# Side-chain replacements in a minibinder against 3'(2'),5-bisphosphonucleoside 3'(2')-phosphohydrolase

The target is 3'(2'),5-bisphosphonucleoside 3'(2')-phosphohydrolase from Actinomycetota.

Target sequence: MEDHEVAGLLAGEAGDLLLEIRDRAMAEGWSPNRLRDEGDRQAHRLLVDRLNGLRPHDALLSEEGQDDGARVDAERVWIVDPLDGTHDFGRPGSIEWAVHVALVVDGSPSAAAVCLPASRRLYGTAMSTAARPAERDRPVVITSRSQWGEAEEVAAAIGGVVRSCGSAGVKAMAVVAGSADVYVHPSGLYEWDACAPAGVAMAAGLDVHGVDGSRLQFNKARPVVPGLVISRPEYTVSVLGALRW

Starting binder sequence: MEIITIDGKEYRIIRKFDFIVSNGEDKVLLRLESVETGRRYIALVPRNADDNFEENIRKWLLERA

Computed backbone of the complex, before any changes:
Amino acid sequence: MEDHEVAGLLAGEAGDLLLEIRDRAMAEGWSPNRLRDEGDRQAHRLLVDRLNGLRPHDALLSEEGQDDGARVDAERVWIVDPLDGTHDFGRPGSIEWAVHVALVVDGSPSAAAVCLPASRRLYGTAMSTAARPAERDRPVVITSRSQWGEAEEVAAAIGGVVRSCGSAGVKAMAVVAGSADVYVHPSGLYEWDACAPAGVAMAAGLDVHGVDGSRLQFNKARPVVPGLVISRPEYTVSVLGALRW
Amino acid sequence: MEIITIDGKEYRIIRKFDFIVSNGEDKVLLRLESVETGRRYIALVPRNADDNFEENIRKWLLERA
Repeated sequence: MEDHEVAGLLAGEAGDLLLEIRDRAMAEGWSPNRLRDEGDRQAHRLLVDRLNGLRPHDALLSEEGQDDGARVDAERVWIVDPLDGTHDFGRPGSIEWAVHVALVVDGSPSAAAVCLPASRRLYGTAMSTAARPAERDRPVVITSRSQWGEAEEVAAAIGGVVRSCGSAGVKAMAVVAGSADVYVHPSGLYEWDACAPAGVAMAAGLDVHGVDGSRLQFNKARPVVPGLVISRPEYTVSVLGALRW
Repeated sequence: MEIITIDGKEYRIIRKFDFIVSNGEDKVLLRLESVETGRRYIALVPRNADDNFEENIRKWLLERA
């Protein structure tokens, strides 16, 4: 099984599990805290068990797992977020949560998938084709609810508008799917939030950078990237100019 | 819930995910359950323009035999 297929299969399996957990939580009347904790725990365990079976020699970095640092020297590292948007997952009816699965080789995502279970969609890496073209008058800049200010500066620079929602995966896939044109996360974020979204966006022909315009590097000892910018190529220069460090 | 028949055996399609890949060959991730045995599968199969899920699923099941 090729690495691209492993990423997609595992993201989809974890996404399916999370949907079953939410169905059970509703039927049994679980608290939001219990739902969030069970989602995180069970999705993480599934991904660990499946990766140990399919790729027993590859290293792992997971949001929910321990990080002993040995992975920094490994040639092949899976960087996963079993549940991106945990707060929204615990909120009834929310669709703003995702599963991230990526393989990093030489500091870059070589295979990745993002699952949006509420919408029944998986996005994965393969031989590349372009992201869906956007056909709208004003470009859409998507960001987190808490990061509106810098997103407004970016939107002003390109004649666009701002939208916000939860989950880094949901926002990145909005750009891949063509419902947004730019995703800006102007502050540091953990590698498991950024890696799979970055990998899928790059494979779709989108531009992916840190807020300083740098190429993102993954599998660092401290697993944080200096922001995340995903943009349609026609906006990249203006977007990075607006973010000036 | 959709039921399909493959080589005389019935399967439930519990869930279906559209798997969008960049090379123009979309896939579908399926959660299947054998009606006879209750055995569950996670199948990743090609999506053709004509929606040939039964043949794609049959090939997937045979490959795992």

All structures here are computed, and every effect on binding is a prediction drawn from them, not a measurement.

## Binder strand 2

R15H on the binder: predicted binding is down against the reference, the best design so far and initially the starting sequence. Binder Arg15, in strand 2, forms salt bridges with target Asp16 and Asp23 and lies against Leu19, although it is also near the target's positive Arg120. With histidine, no reliable binding arrangement emerges. A shorter, mostly neutral side chain may serve these acidic residues poorly.

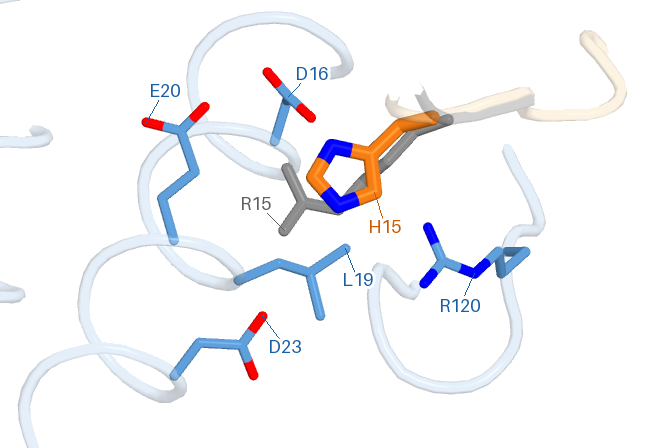
R15H near target Asp16, Leu19, Asp23 and Arg120, with the old side chain gray, the new one orange and target residues blue. Dashes in these pictures mark polar contacts in a single prediction; the text follows the consensus of the predictions, so the two can differ.

Modeled engagement of the target by the F17L variant wanes. Binder Phe17, on the same strand, rests against target Asp16, Leu19, Cys115, Pro117 and Arg120. The leucine candidate cannot be placed on the target with confidence. Leucine is also hydrophobic, so the site probably depends on the size or flat face of the ring.

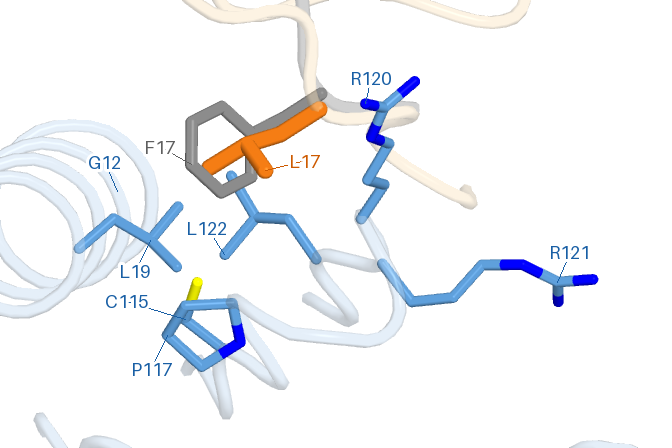
F17L with target Leu19, Cys115, Pro117 and Arg120.

## Strand 3 and positions around it

The model output for L29W is greatly improved binding. Binder Leu29, in strand 3, touches target Leu9, Gly12 and Leu122. Tryptophan keeps these partners, extends to Glu13 and Asp16, and donates a hydrogen bond to the Leu9 backbone. Gly12 has no side chain, which probably leaves room for a broad ring to lie along the target helix. Binder Phe17 also gains contact with target Gly12 and Gly15, while the salt bridges from binder Arg15 to Asp23 and Arg40 to Glu20 disappear. This candidate becomes the reference.

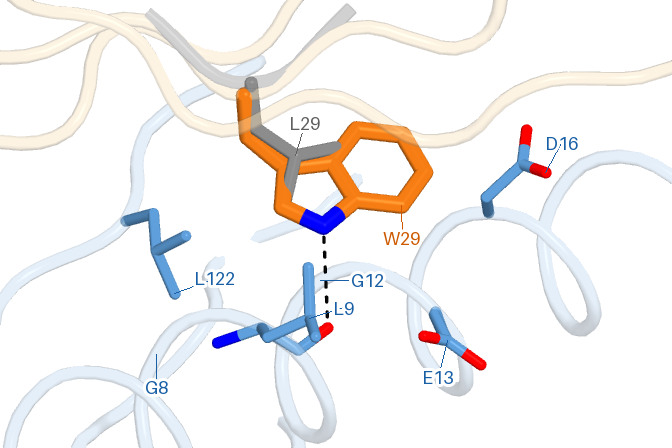
L29W with target Leu9, Gly12, Glu13, Asp16 and Leu122.

W29R sends predicted binding far below the reference. The tryptophan's packing and backbone hydrogen bond give way to a complex with no dependable arrangement. Arginine could in principle pair with target Glu13 or Asp16, but a flexible, charged chain is likely a poor cover for Gly12 and the neighboring leucines.

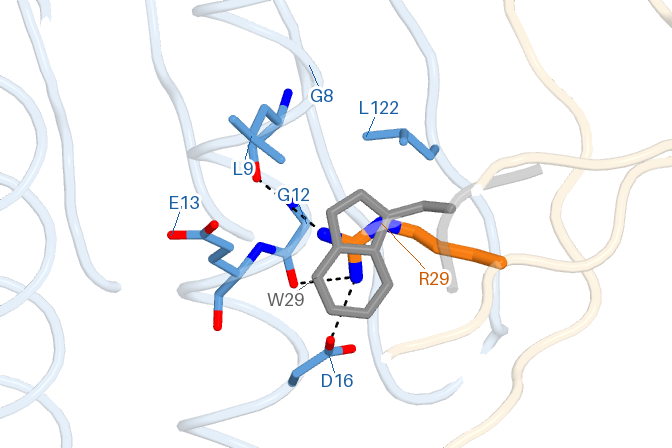
W29R with target Leu9, Gly12, Glu13, Asp16 and Leu122.

Computed engagement by the I20F variant is essentially unchanged. Binder Ile20, in strand 2, pairs through its backbone with Leu122 and Gly124 of the target strand, and its side chain meets Tyr123. Phenylalanine retains all of this and adds contact with Arg121. The backbone pairing may matter more here than which hydrophobic side chain is present. Ile20 stays.

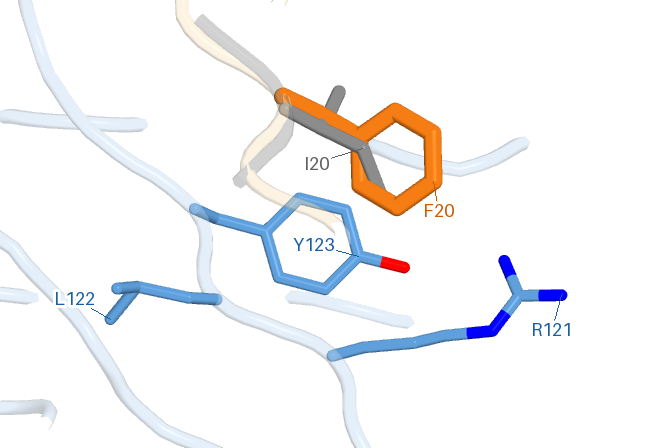
I20F with target Arg121, Leu122 and Tyr123.

For W29N, the model gives severely impaired binding and no trustworthy placement of the binder. Asparagine can donate a hydrogen bond, as tryptophan does to the target Leu9 backbone, but it is too small to cover the same stretch of helix. Hydrogen-bonding capacity alone appears insufficient at this position.

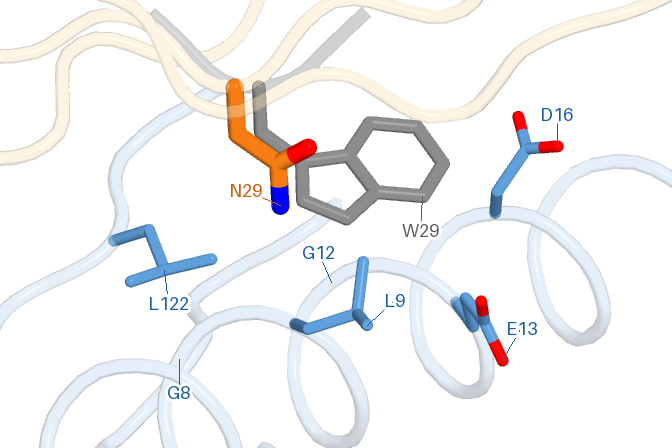
W29N with target Leu9, Gly12, Glu13, Asp16 and Leu122.

A49P leaves predicted binding about level with the reference. Neither alanine nor proline at this binder loop position makes a lasting contact with the target. A hydrogen bond from binder Asn23 to the target Ser128 backbone is lost, without evident cost. The replacement is not retained.

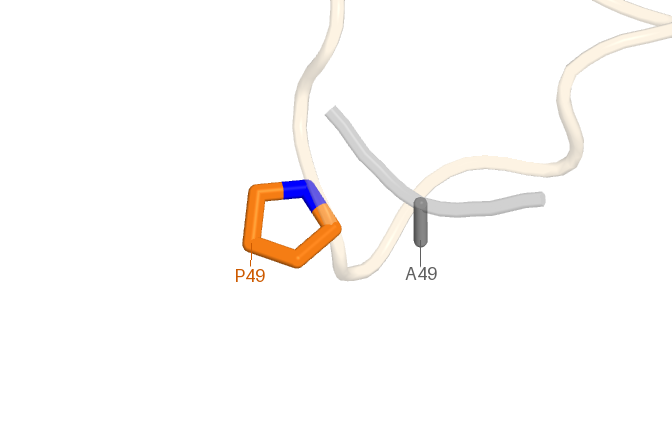
A49P, with no target residue close enough to be drawn.

Engagement by the W29Y variant is expected to hold roughly steady. Tyrosine gives up the tryptophan's contacts with target Leu9 and Leu122, but still lies over Gly12, Glu13 and Asp16 and adds a hydrogen bond to Asp16. Set beside leucine, arginine and asparagine, this suggests that the main requirement is a large aromatic face, with some freedom in the hydrogen-bond partner. The reference keeps Trp29.

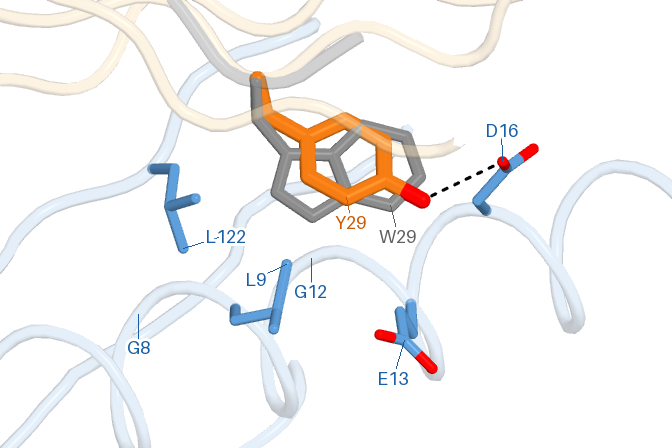
W29Y with target Leu9, Gly12, Glu13, Asp16 and Leu122.

The model returns largely unaltered binding for K27N. Binder Lys27, in strand 3, forms a salt bridge with target Glu5, whereas asparagine finds no consistent partner. Elsewhere, binder Arg40 regains its salt bridge to target Glu20 and binder Ser22 gains hydrogen bonds to the target backbone. Either these compensate or the Glu5 pairing contributes little. Lys27 remains.

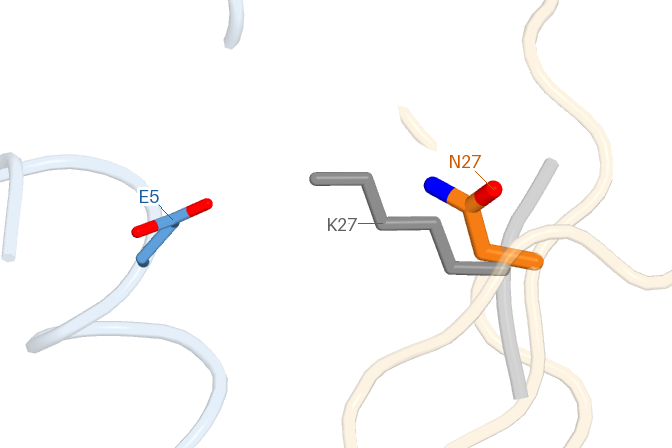
K27N with target Glu5.

## Strand 4 and the strands beside it

L44I raises predicted binding above the reference. Binder Leu44, in strand 4, contacts target Glu5 and Leu9, while isoleucine contacts only Leu9. Binder Ser22 gains a hydrogen bond to the target Ala126 backbone, but binder Phe19 and Asn23 lose some interactions. These contacts do not clearly explain the gain. One possibility is that isoleucine, branched close to the backbone, better suits the strand. The new reference carries both L29W and L44I.

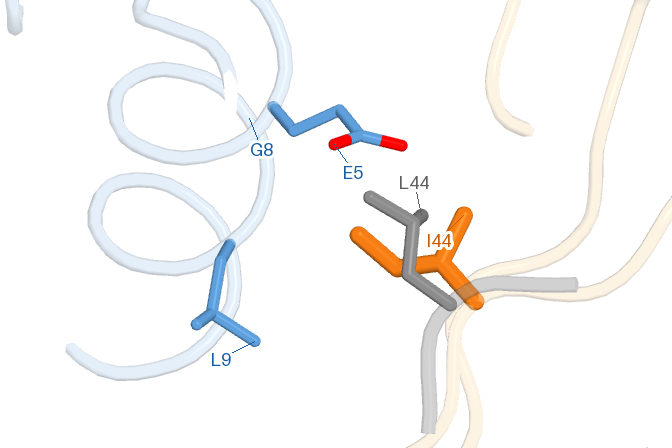
L44I with target Glu5, Gly8 and Leu9.

With I20F made on this reference, modeled engagement again stays much the same. Isoleucine and phenylalanine now share the same partners: target Arg121 and Tyr123 for packing, and Leu122 and Gly124 for backbone pairing. A salt bridge to target Glu20 passes from binder Arg31 to Arg40. The larger ring seems to offer nothing extra and is not adopted.

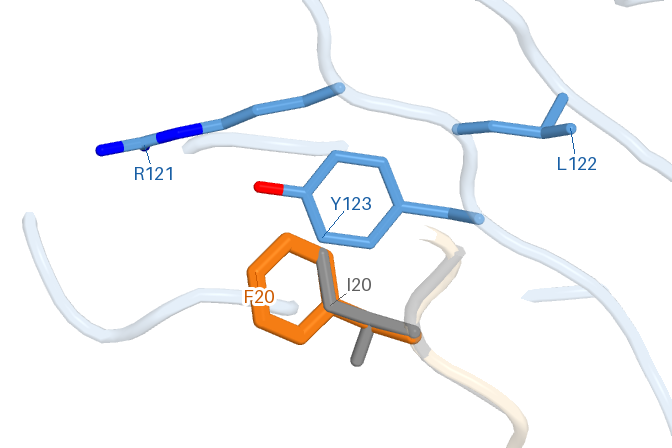
I20F with target Arg121, Leu122 and Tyr123.

The prediction for T5S is no appreciable change in binding. The position lies in binder strand 1, where neither threonine nor serine holds a contact with the target. Binder Val21 loses its contact with target Ala126, apparently harmlessly. Thr5 is kept.

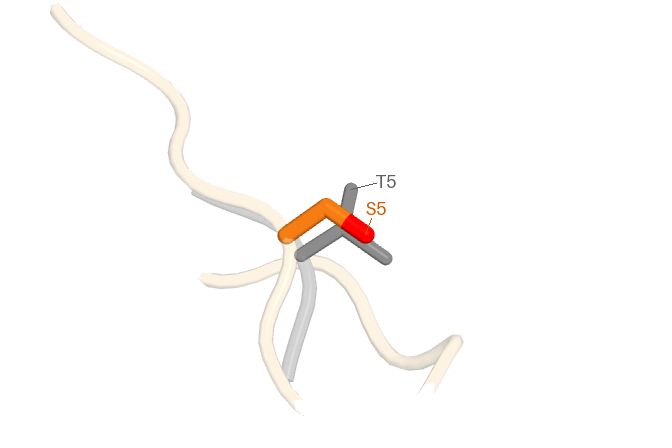
T5S, with no target residue near enough to be shown.

F19A brings predicted binding down from the reference. Binder Phe19, in strand 2, spans Gly8 on the target helix and Leu122 on the target strand. Alanine only grazes Leu122. Binder Ile44 picks up contact with Gly8, but this probably cannot replace the hydrophobic surface of the ring. Binder Arg31 also loses its salt bridge to target Glu20, which Arg40 takes up.

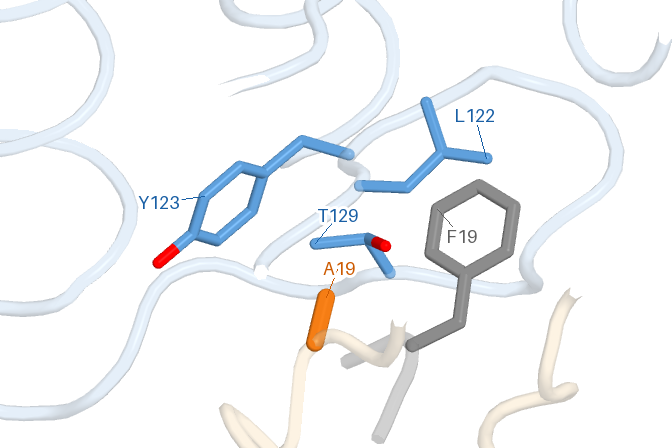
F19A with target Leu122, Tyr123 and Thr129, the old binder laid onto the new pose.

Computed engagement by the I44Y variant weakens. Where isoleucine meets only target Leu9, tyrosine also reaches Glu5, Gly8 and Leu122. However, binder Phe19 loses contact with Gly8, and binder Ile20 loses its backbone hydrogen bonding to Leu122. The ring likely crowds the space used by Phe19 and disturbs the strand pairing, so a wider footprint for one residue comes at the expense of its neighbors.

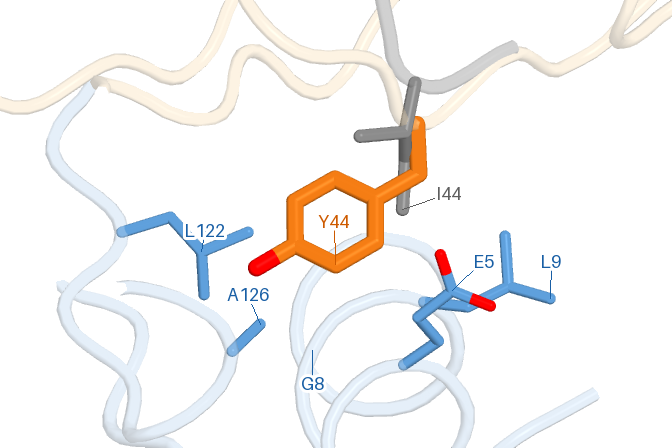
I44Y with target Glu5, Gly8, Leu9 and Leu122.

## Charged positions on strands 2 and 3

For R31Q, the model indicates impaired binding. Binder Arg31, in strand 3, lies against target Asp16 and forms salt bridges with Asp16 and Glu20. Glutamine only brushes Leu9 and Glu13, and the binder shifts on the target, with binder Phe17 losing contact with Asp16. A long, positive side chain probably helps fix the binder's position along this acidic face of the helix.

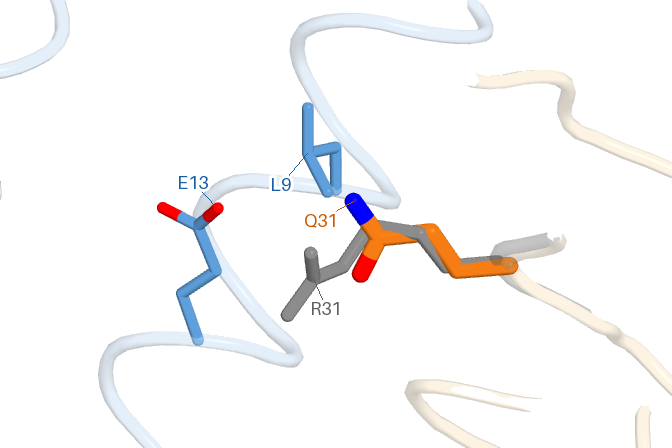
R31Q with target Leu9 and Glu13, the old binder superimposed on the new pose.

R15G leaves predicted binding close to the reference. Glycine scarcely reaches target Asp16, giving up the arginine's salt bridge there and its packing on Leu19. It also removes a positive charge from beside target Arg120, and binder Arg40 regains its salt bridge to Glu20, so losses and gains may cancel. Arginine is therefore not essential in this reference. The earlier R15H result may reflect something particular to histidine, or a greater dependence on Arg15 in the starting design. Arg15 stays.

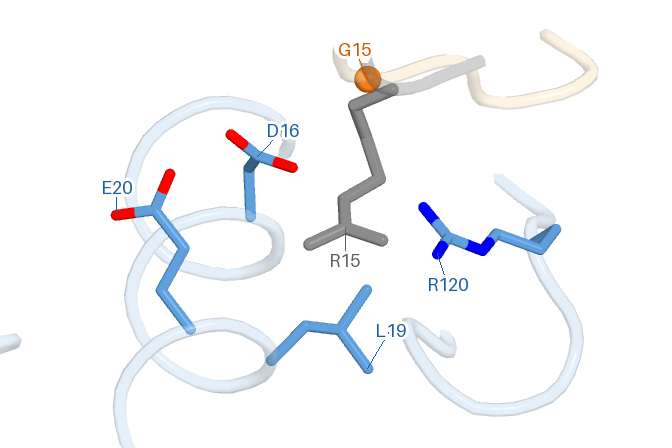
R15G with target Asp16, Leu19, Glu20 and Arg120.

Modeled engagement by the K16D variant falls sharply. Binder Lys16, in strand 2, makes only marginal contact with target Arg120, and the aspartate candidate gains a backbone-mediated hydrogen bond to that residue. Binder Ser22, meanwhile, loses its backbone pairing with target Gly124 and its contact with Ala203. The local contacts do not account for so large a drop. Aspartate may destabilize the binder strand, or its charge may be unfavorable near the acidic target helix.

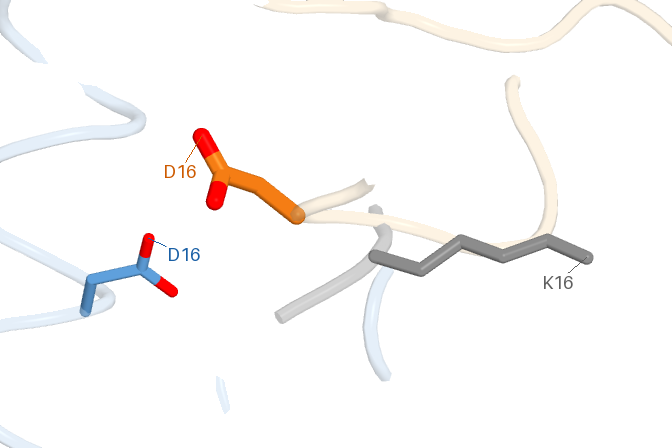
K16D on the binder, with the target's Asp16.

## The complex as a whole

The best design overall carries L29W and L44I. Its predicted binding is far better than that of the starting design, and its interface is modeled with confidence.

Final binder sequence: MEIITIDGKEYRIIRKFDFIVSNGEDKVWLRLESVETGRRYIAIVPRNADDNFEENIRKWLLERA

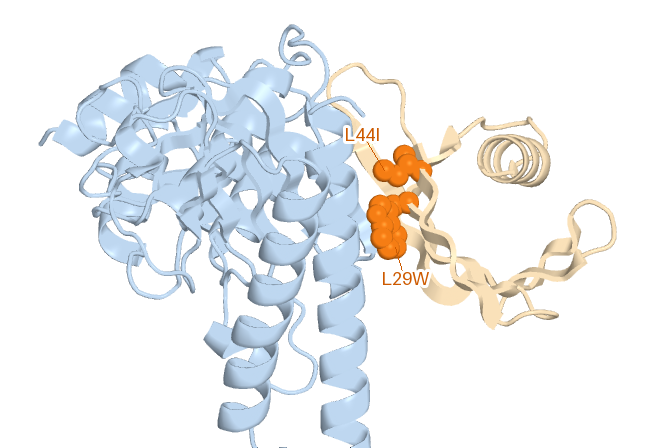
The whole final complex, with the target pale blue, the binder pale orange and the L29W and L44I side chains as orange spheres.

## What the target wants from a binder

The predictions favor a binder that pairs a strand with the target's strand and covers the adjacent helix with aromatic rings. Binder Asp18, Ile20 and Ser22 supply backbone hydrogen bonds along target Arg120 to Gly124, and position 20 accepts either isoleucine or phenylalanine.

On the binder, position 29 favors tryptophan or tyrosine over target Gly12. Phenylalanine is preferred at position 17, against target Leu19, Cys115 and Pro117, and at position 19, between target Gly8 and Leu122. Position 44 favors a compact, branched isoleucine against target Leu9, and position 31 an arginine that reaches target Asp16 and Glu20. Binder positions 5, 27 and 49 tolerate the replacements tried, and position 15 tolerates glycine.

The predictions argue against smaller side chains at binder positions 17 and 19, non-aromatic ones at 29, a bulky ring at 44 and loss of the arginine at 31. They also disfavor aspartate at 16 and, at least in the starting design, histidine at 15.